# Substitutions in a nanobody against a Burkholderia BON domain protein

The surface this nanobody covers is formed by two helices, and the loops that follow them, on a BON domain-containing protein from Burkholderia. Small and hydrophobic side chains lie there among polar and charged ones. Every structure and outcome here comes from a prediction model, and nothing is measured in an assay.

Target: MAGRDATLTAKVKTALTGTAGLSSGDIHVRTRHGNVTLTGSVPDDRQRAIAIDVVKQIDGVRGVHDQLTIASQ

Starting nanobody: QVQLVESGGGLVQAGGSLRLSCAASGIIFRLYFMAWYRQDPGKQRALVARILMIDVTKYDDSVKGRFTISRDNAKNTVHLQMNSLKPEDTAVYYCNAREIGTGEEYWGQGTQVTVSS

Modelled complex:
Amino acid sequence: MAGRDATLTAKVKTALTGTAGLSSGDIHVRTRHGNVTLTGSVPDDRQRAIAIDVVKQIDGVRGVHDQLTIASQ
Amino acid sequence: QVQLVESGGGLVQAGGSLRLSCAASGIIFRLYFMAWYRQDPGKQRALVARILMIDVTKYDDSVKGRFTISRDNAKNTVHLQMNSLKPEDTAVYYCNAREIGTGEEYWGQGTQVTVSS
């Protein structure tokens, strides 16, 4: 259980870091039983939508709990 | 004008291999998730494989270990290597591009894959 969540967390972080058009440096990722919680901040609503969409598409993700805030750069 | 052009389909005997290719034009390729879907007669298209970026992929359970999706961002191409083919893999295969964030999609014309026993 913990090992699968740790692997999924790493995959999500990799995907967010590699996403064009997304400032991912202040995004924090936690996973539990395939449910991903995003906390921290992004610069605007467009990038918030990108972050959520990317995570939803990752194999093993069962759900996304968006707790991101908007923090203008 | 967005265009996705598939190639590499055809007739192959069970146990054989095919490599599907899809060339994309008219999009900023790195801003898109790329995928291969299949369609059986009378059914909706179903995801076979998706690639978000080079090392972030998703596969339908029926093809795991046999099919590999890859993308070349420099050449704007996506590929599906299909190994250990079975008659059940027979279908029309479509290239799909989905814009990250918005979900806007584009589709290729489809390429027939036929696996004979």

Numbering is sequential along each chain, not by an antibody scheme. At the start, R30 and L31 in the nanobody's CDR1 rest on target A20, and F33 on target V54 and Q57. In CDR2, R50 hydrogen-bonds to target Q57, and M53 covers target A15 and G18. CDR3 meets target D53 through a salt bridge from R98 and a hydrogen bond from the G101 backbone. Each trial substitutes nanobody residues in the working design, the best one so far.

1. E99L raises computed binding sharply and enters the working design. The CDR3 glutamate only brushes target D53, and the leucine only brushes target R46. Nanobody F33 gains contact with target D53, L52 shifts from target Q57 to V54, and K58 loses its packing against target D59. The benefit plausibly comes from removing a negative charge beside the acidic D53.

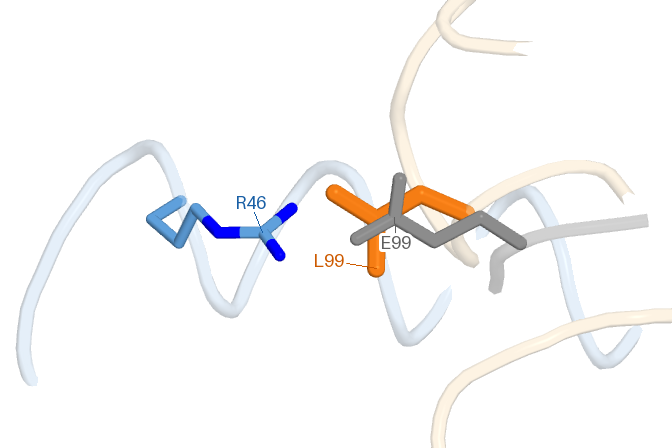
E99L beside target R46, with the old side chain gray, the new one orange and target residues blue. Throughout, dashed lines are the polar contacts of just the one model drawn; the text goes by what most predictions agree on, which may be fewer bonds.

2. L31G+L52M is predicted to destabilize the complex greatly and is dropped. Glycine gives up the leucine's contact with target A20, while methionine lies against target Q57 instead of V54. Losing either hydrophobic contact could account for the result.

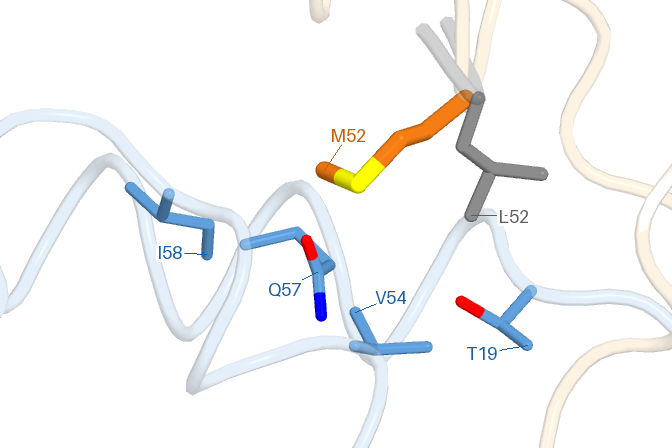
L52M with target T19, V54, Q57 and I58.

3. With R50Q+G101D, computed binding falls steeply. The original residues hydrogen-bond to target Q57 and D53, respectively, but the variant cannot be placed reliably, so its contacts are unknown. An aspartate at 101 may be repelled by target D53.

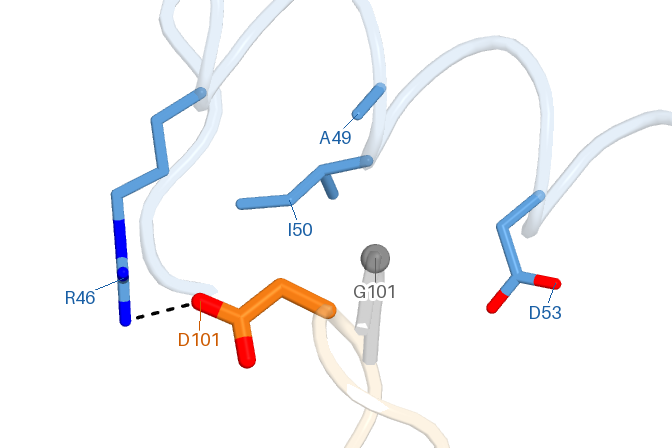
G101D with target R46, A49, I50 and D53.

4. F33L+T57N is predicted to be helpful, and both substitutions are carried forward. Where phenylalanine touches target D53, V54 and Q57, leucine keeps only Q57. Nanobody position 57 trades a backbone hydrogen bond with target D59 for a glancing contact. In return, nanobody R50 gains a hydrogen bond to the target Q57 backbone, and I100 settles against target D53. The smaller leucine might let its neighbors fit better, though neither substitution is tested alone.

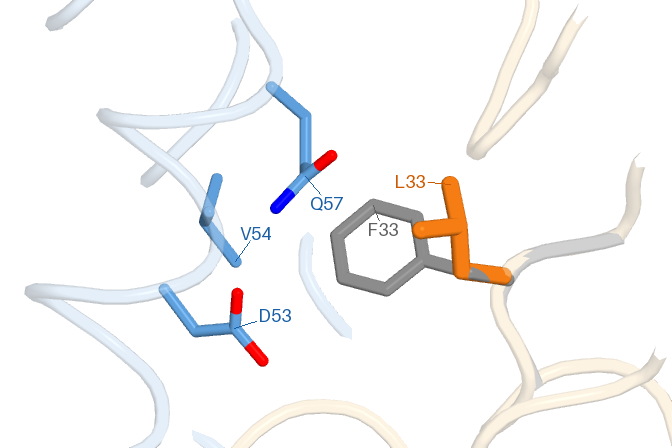
F33L with target D53, V54 and Q57.

5. R98Y+G101W is predicted to be very harmful. Both original residues engage target D53, and the variant has no dependable placement. Tyrosine cannot form the salt bridge, and tryptophan probably crowds a spot where the CDR3 backbone approaches the helix.

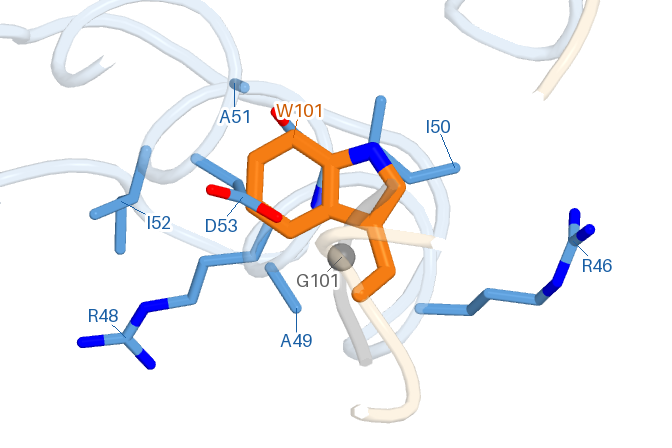
G101W, overlaid on the earlier design's pose, with target residues including R46, A49, I50 and D53.

6. Computed binding goes far down with L33Q+G101Y. The new contacts are too uncertain to read. Glutamine puts a polar group where leucine rests on target Q57, and tyrosine adds bulk that could disturb the backbone hydrogen bond to target D53.

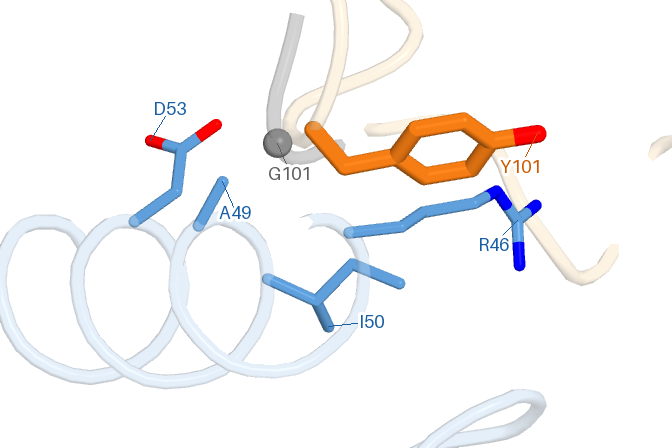
G101Y, overlaid on the earlier design's pose, with target R46, A49, I50 and D53.

7. L33M+R98N brings a large predicted destabilization. The model finds no convincing arrangement for the pair. Methionine is a fairly mild replacement for the leucine against target Q57, so the likelier cause is the short, neutral asparagine, which cannot make a salt bridge to target D53.

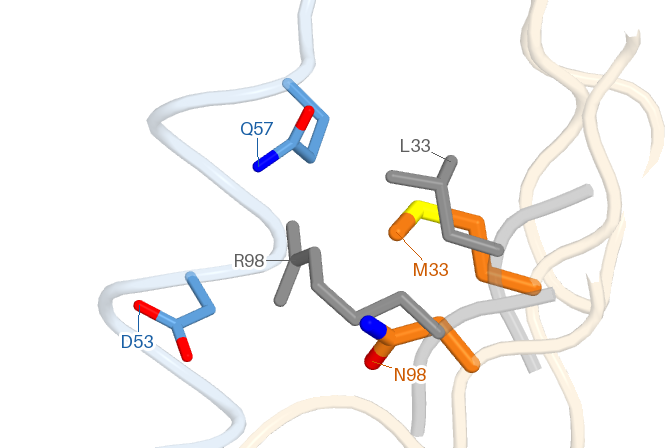
L33M+R98N with target D53 and Q57.

8. R30F+I100K lowers computed binding markedly. In the working design, R30 touches target A20, and I100 lies against target I50 and D53. Lysine might seem a good partner for D53, but it would also bring a charge next to the hydrophobic I50. With the variant's position unresolved, R30F could equally be responsible.

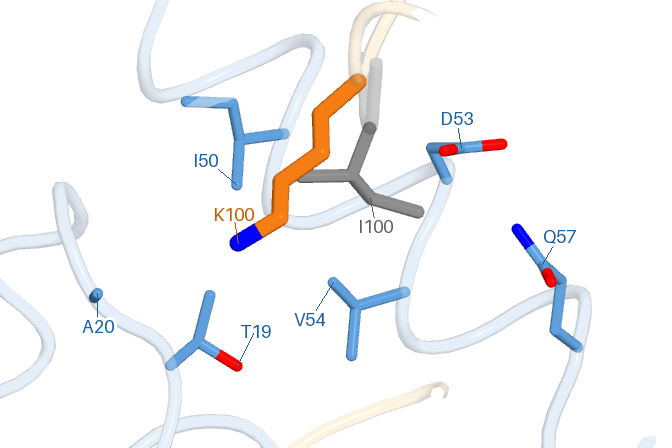
I100K with target T19, A20, I50, D53, V54 and Q57.

9. M53N+V56Y is predicted to do considerable harm. Nanobody V56 touches target Q57 and I58, whereas the tyrosine lies against K11, A15 and I58 and hydrogen-bonds to the K11 and A15 backbones. Asparagine, however, reduces the methionine's packing against target A15 and G18 to a graze of G18, and nanobody R50 loses its bond to the target Q57 backbone. These losses seem to outweigh the new hydrogen bonds.

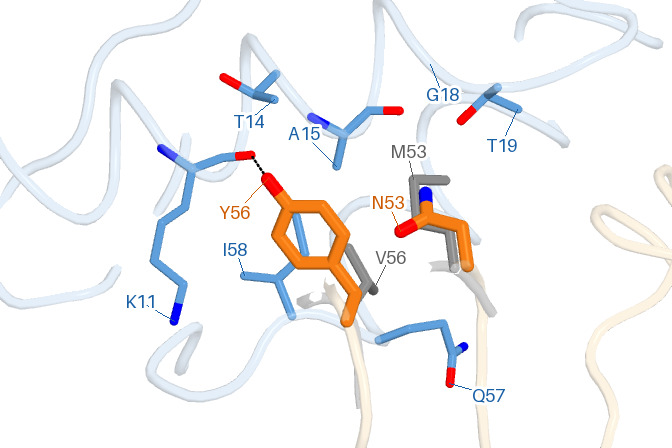
M53N+V56Y with target K11, T14, A15, G18, T19, Q57 and I58.

10. R50Y+L99N sends computed binding far down. Nanobody R50 hydrogen-bonds to target Q57, L99 has no consistent target contact, and the variant gives no trustworthy structure to compare. A rigid ring may fit poorly at 50, but the contacts do not settle the cause.

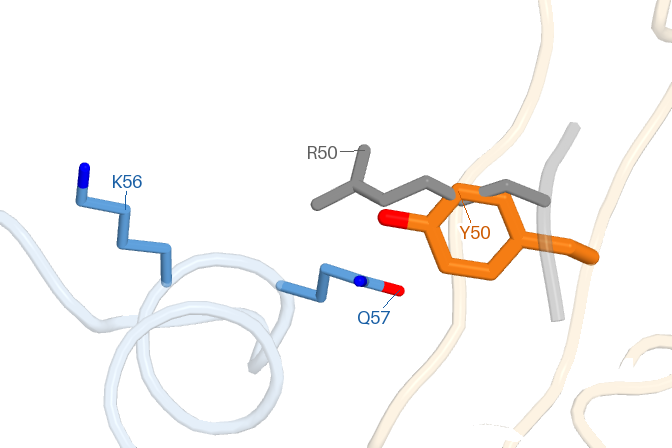
R50Y with target K56 and Q57.

11. For R50N+G101H, the prediction is a much less stable complex. How the variant sits is unclear. Asparagine is probably too short to reproduce the arginine's bonds to target Q57, and histidine adds a ring where glycine comes close to target D53.

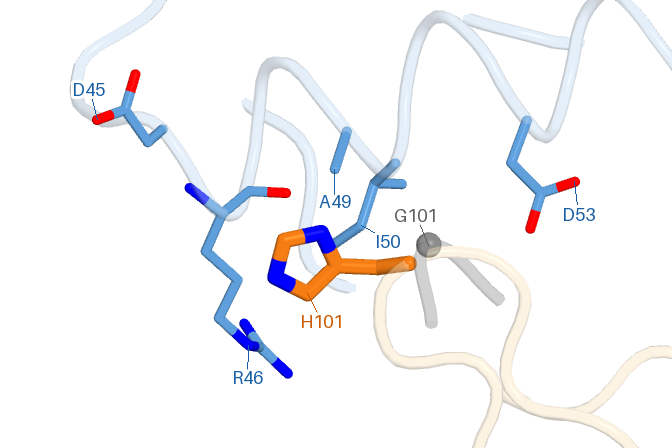
G101H, overlaid on the earlier design's pose, with target D45, R46, A49, I50 and D53.

12. D55N+K58Q is predicted to be harmless but no real help, so the working design stays as it is. Position 55 loses a faint contact with target K11. Where lysine skims target D59, glutamine hydrogen-bonds to the backbones of target K56 and Q57 and rests on Q57. Nanobody R50 meanwhile loses its own bond to the Q57 backbone, so gains and losses may cancel.

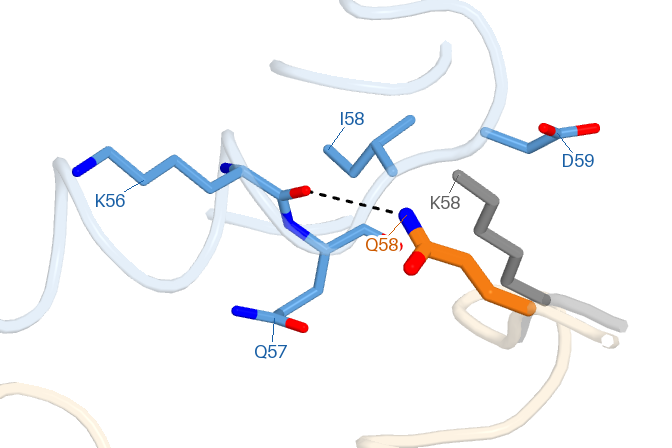
K58Q with target K56, Q57, I58 and D59.

13. L33R+R98N causes a steep drop in computed binding. The leucine against target Q57 and the arginine paired with target D53 are both gone, and no reliable complex emerges. An arginine at 33 apparently does not make up for the one removed from 98.

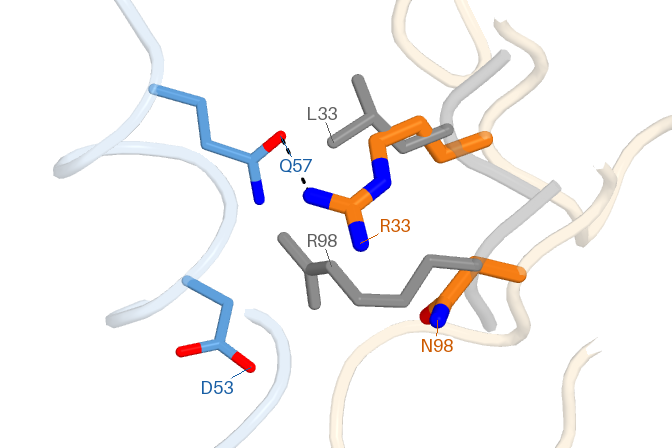
L33R+R98N with target D53 and Q57.

14. R50T+L52Y is predicted to stabilize the complex, and both substitutions join the working design. Threonine hardly reaches target Q57, giving up the arginine's hydrogen bonds. Tyrosine keeps the leucine's contact with target V54 and adds T19. Nanobody D55 now lies against target K11, while K58 touches target Q57 and hydrogen-bonds to the target K56 backbone. A smaller residue at 50 may leave room for a ring that spans more surface, although the two effects cannot be separated. R50 is thus dispensable in this setting, which cautions against blaming its loss alone in trials 3, 10 and 11.

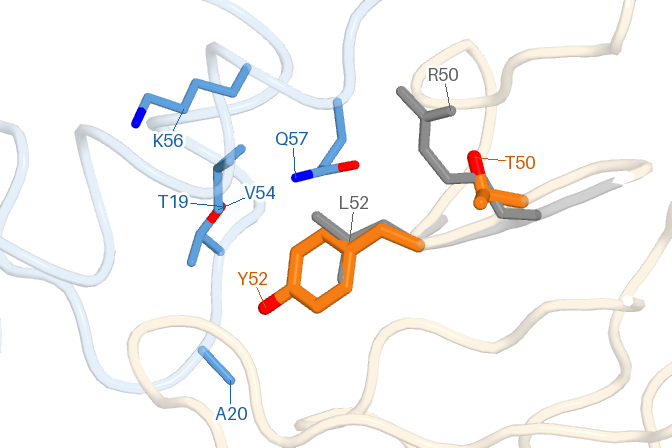
R50T+L52Y with target T19, A20, V54, K56 and Q57.

15. M53V+G101A is predicted to be strongly harmful. The variant has no well-defined position on the target. Valine may fall short of target A15 and G18, which methionine covers, and even a methyl group at 101 could upset the backbone shape that meets target D53.

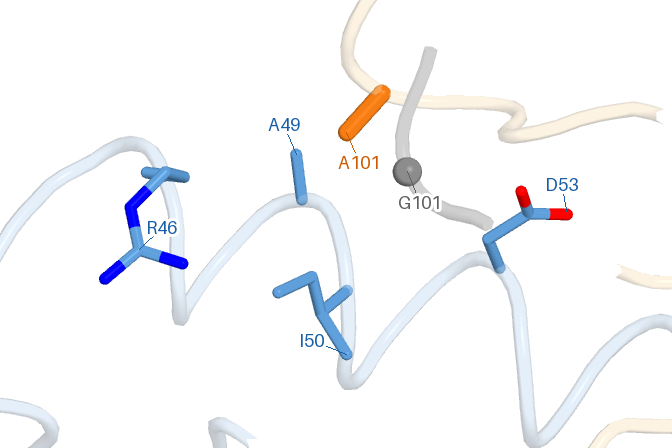
G101A, overlaid on the earlier design's pose, with target R46, A49, I50 and D53.

16. After N57Y+R98K, computed binding is much lower. Tyrosine, like asparagine, only grazes target Q57 and D59, and lysine keeps the salt bridge to target D53, so the contacts do not explain the fall. Arginine's broad guanidinium group may matter beyond its charge, or tyrosine may suit CDR2 poorly.

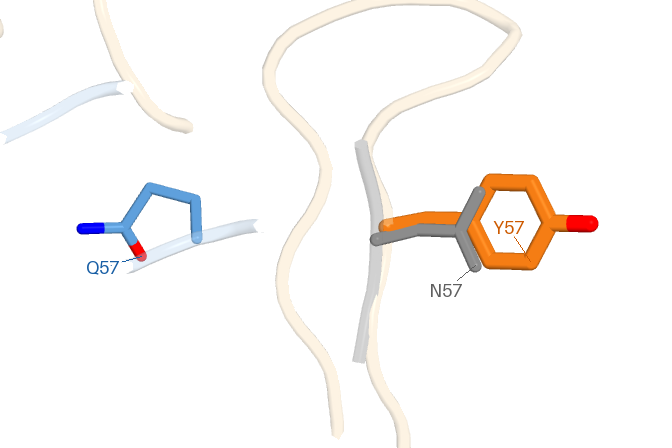
N57Y on the nanobody with target Q57.

17. R98D+G101Y is predicted to destabilize the complex severely. Both substitutions replace partners of target D53, and the new contacts cannot be determined. Aspartate likely turns attraction into repulsion, while tyrosine may obstruct the backbone's approach.

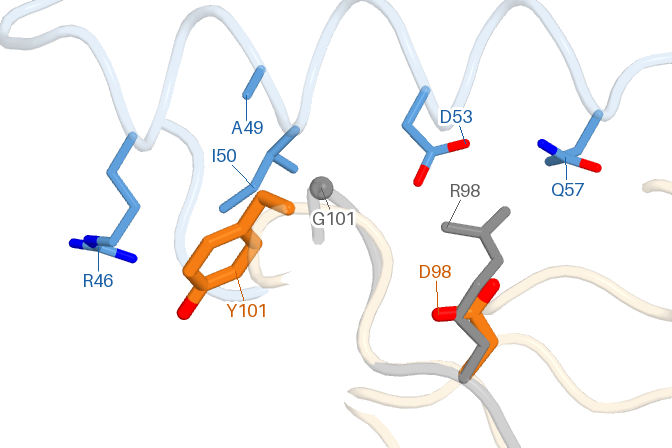
R98D+G101Y, overlaid on the earlier design's pose, with target R46, A49, I50, D53 and Q57.

The best design overall is the one from trial 14, carrying F33L+R50T+L52Y+T57N+E99L. Its computed binding is far above that of the starting nanobody, and its interface is modelled with confidence.

Final nanobody: QVQLVESGGGLVQAGGSLRLSCAASGIIFRLYLMAWYRQDPGKQRALVATIYMIDVNKYDDSVKGRFTISRDNAKNTVHLQMNSLKPEDTAVYYCNARLIGTGEEYWGQGTQVTVSS

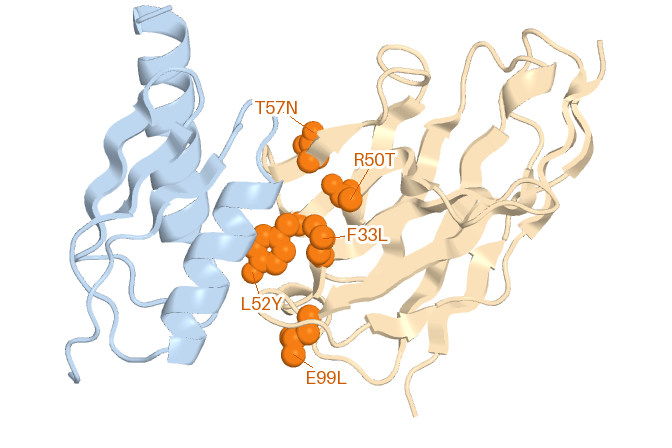
The whole final complex, with the target pale blue, the nanobody pale orange and the side chains that differ from the start as orange spheres.

For this target, the predictions favor a CDR3 arranged around target D53: arginine at 98 for the salt bridge, glycine at 101 for the backbone hydrogen bond, a hydrophobic I100 against target I50 and V54, and leucine rather than glutamate at 99. In CDR2 they favor a small threonine at 50 together with a tyrosine at 52 spanning target T19 and V54, and a long nonpolar M53 over target A15 and G18. Nanobody L33, V56 and K58 gather around target Q57, with glutamine also tolerated at 58, while R30 covers target A20.

The predictions argue against acidic residues near target D53, any replacement of R98 or G101, and shortening M53. Only E99L is tested alone, so the other preferences are inferred from paired substitutions, with the most consistent support at nanobody positions 98 and 101.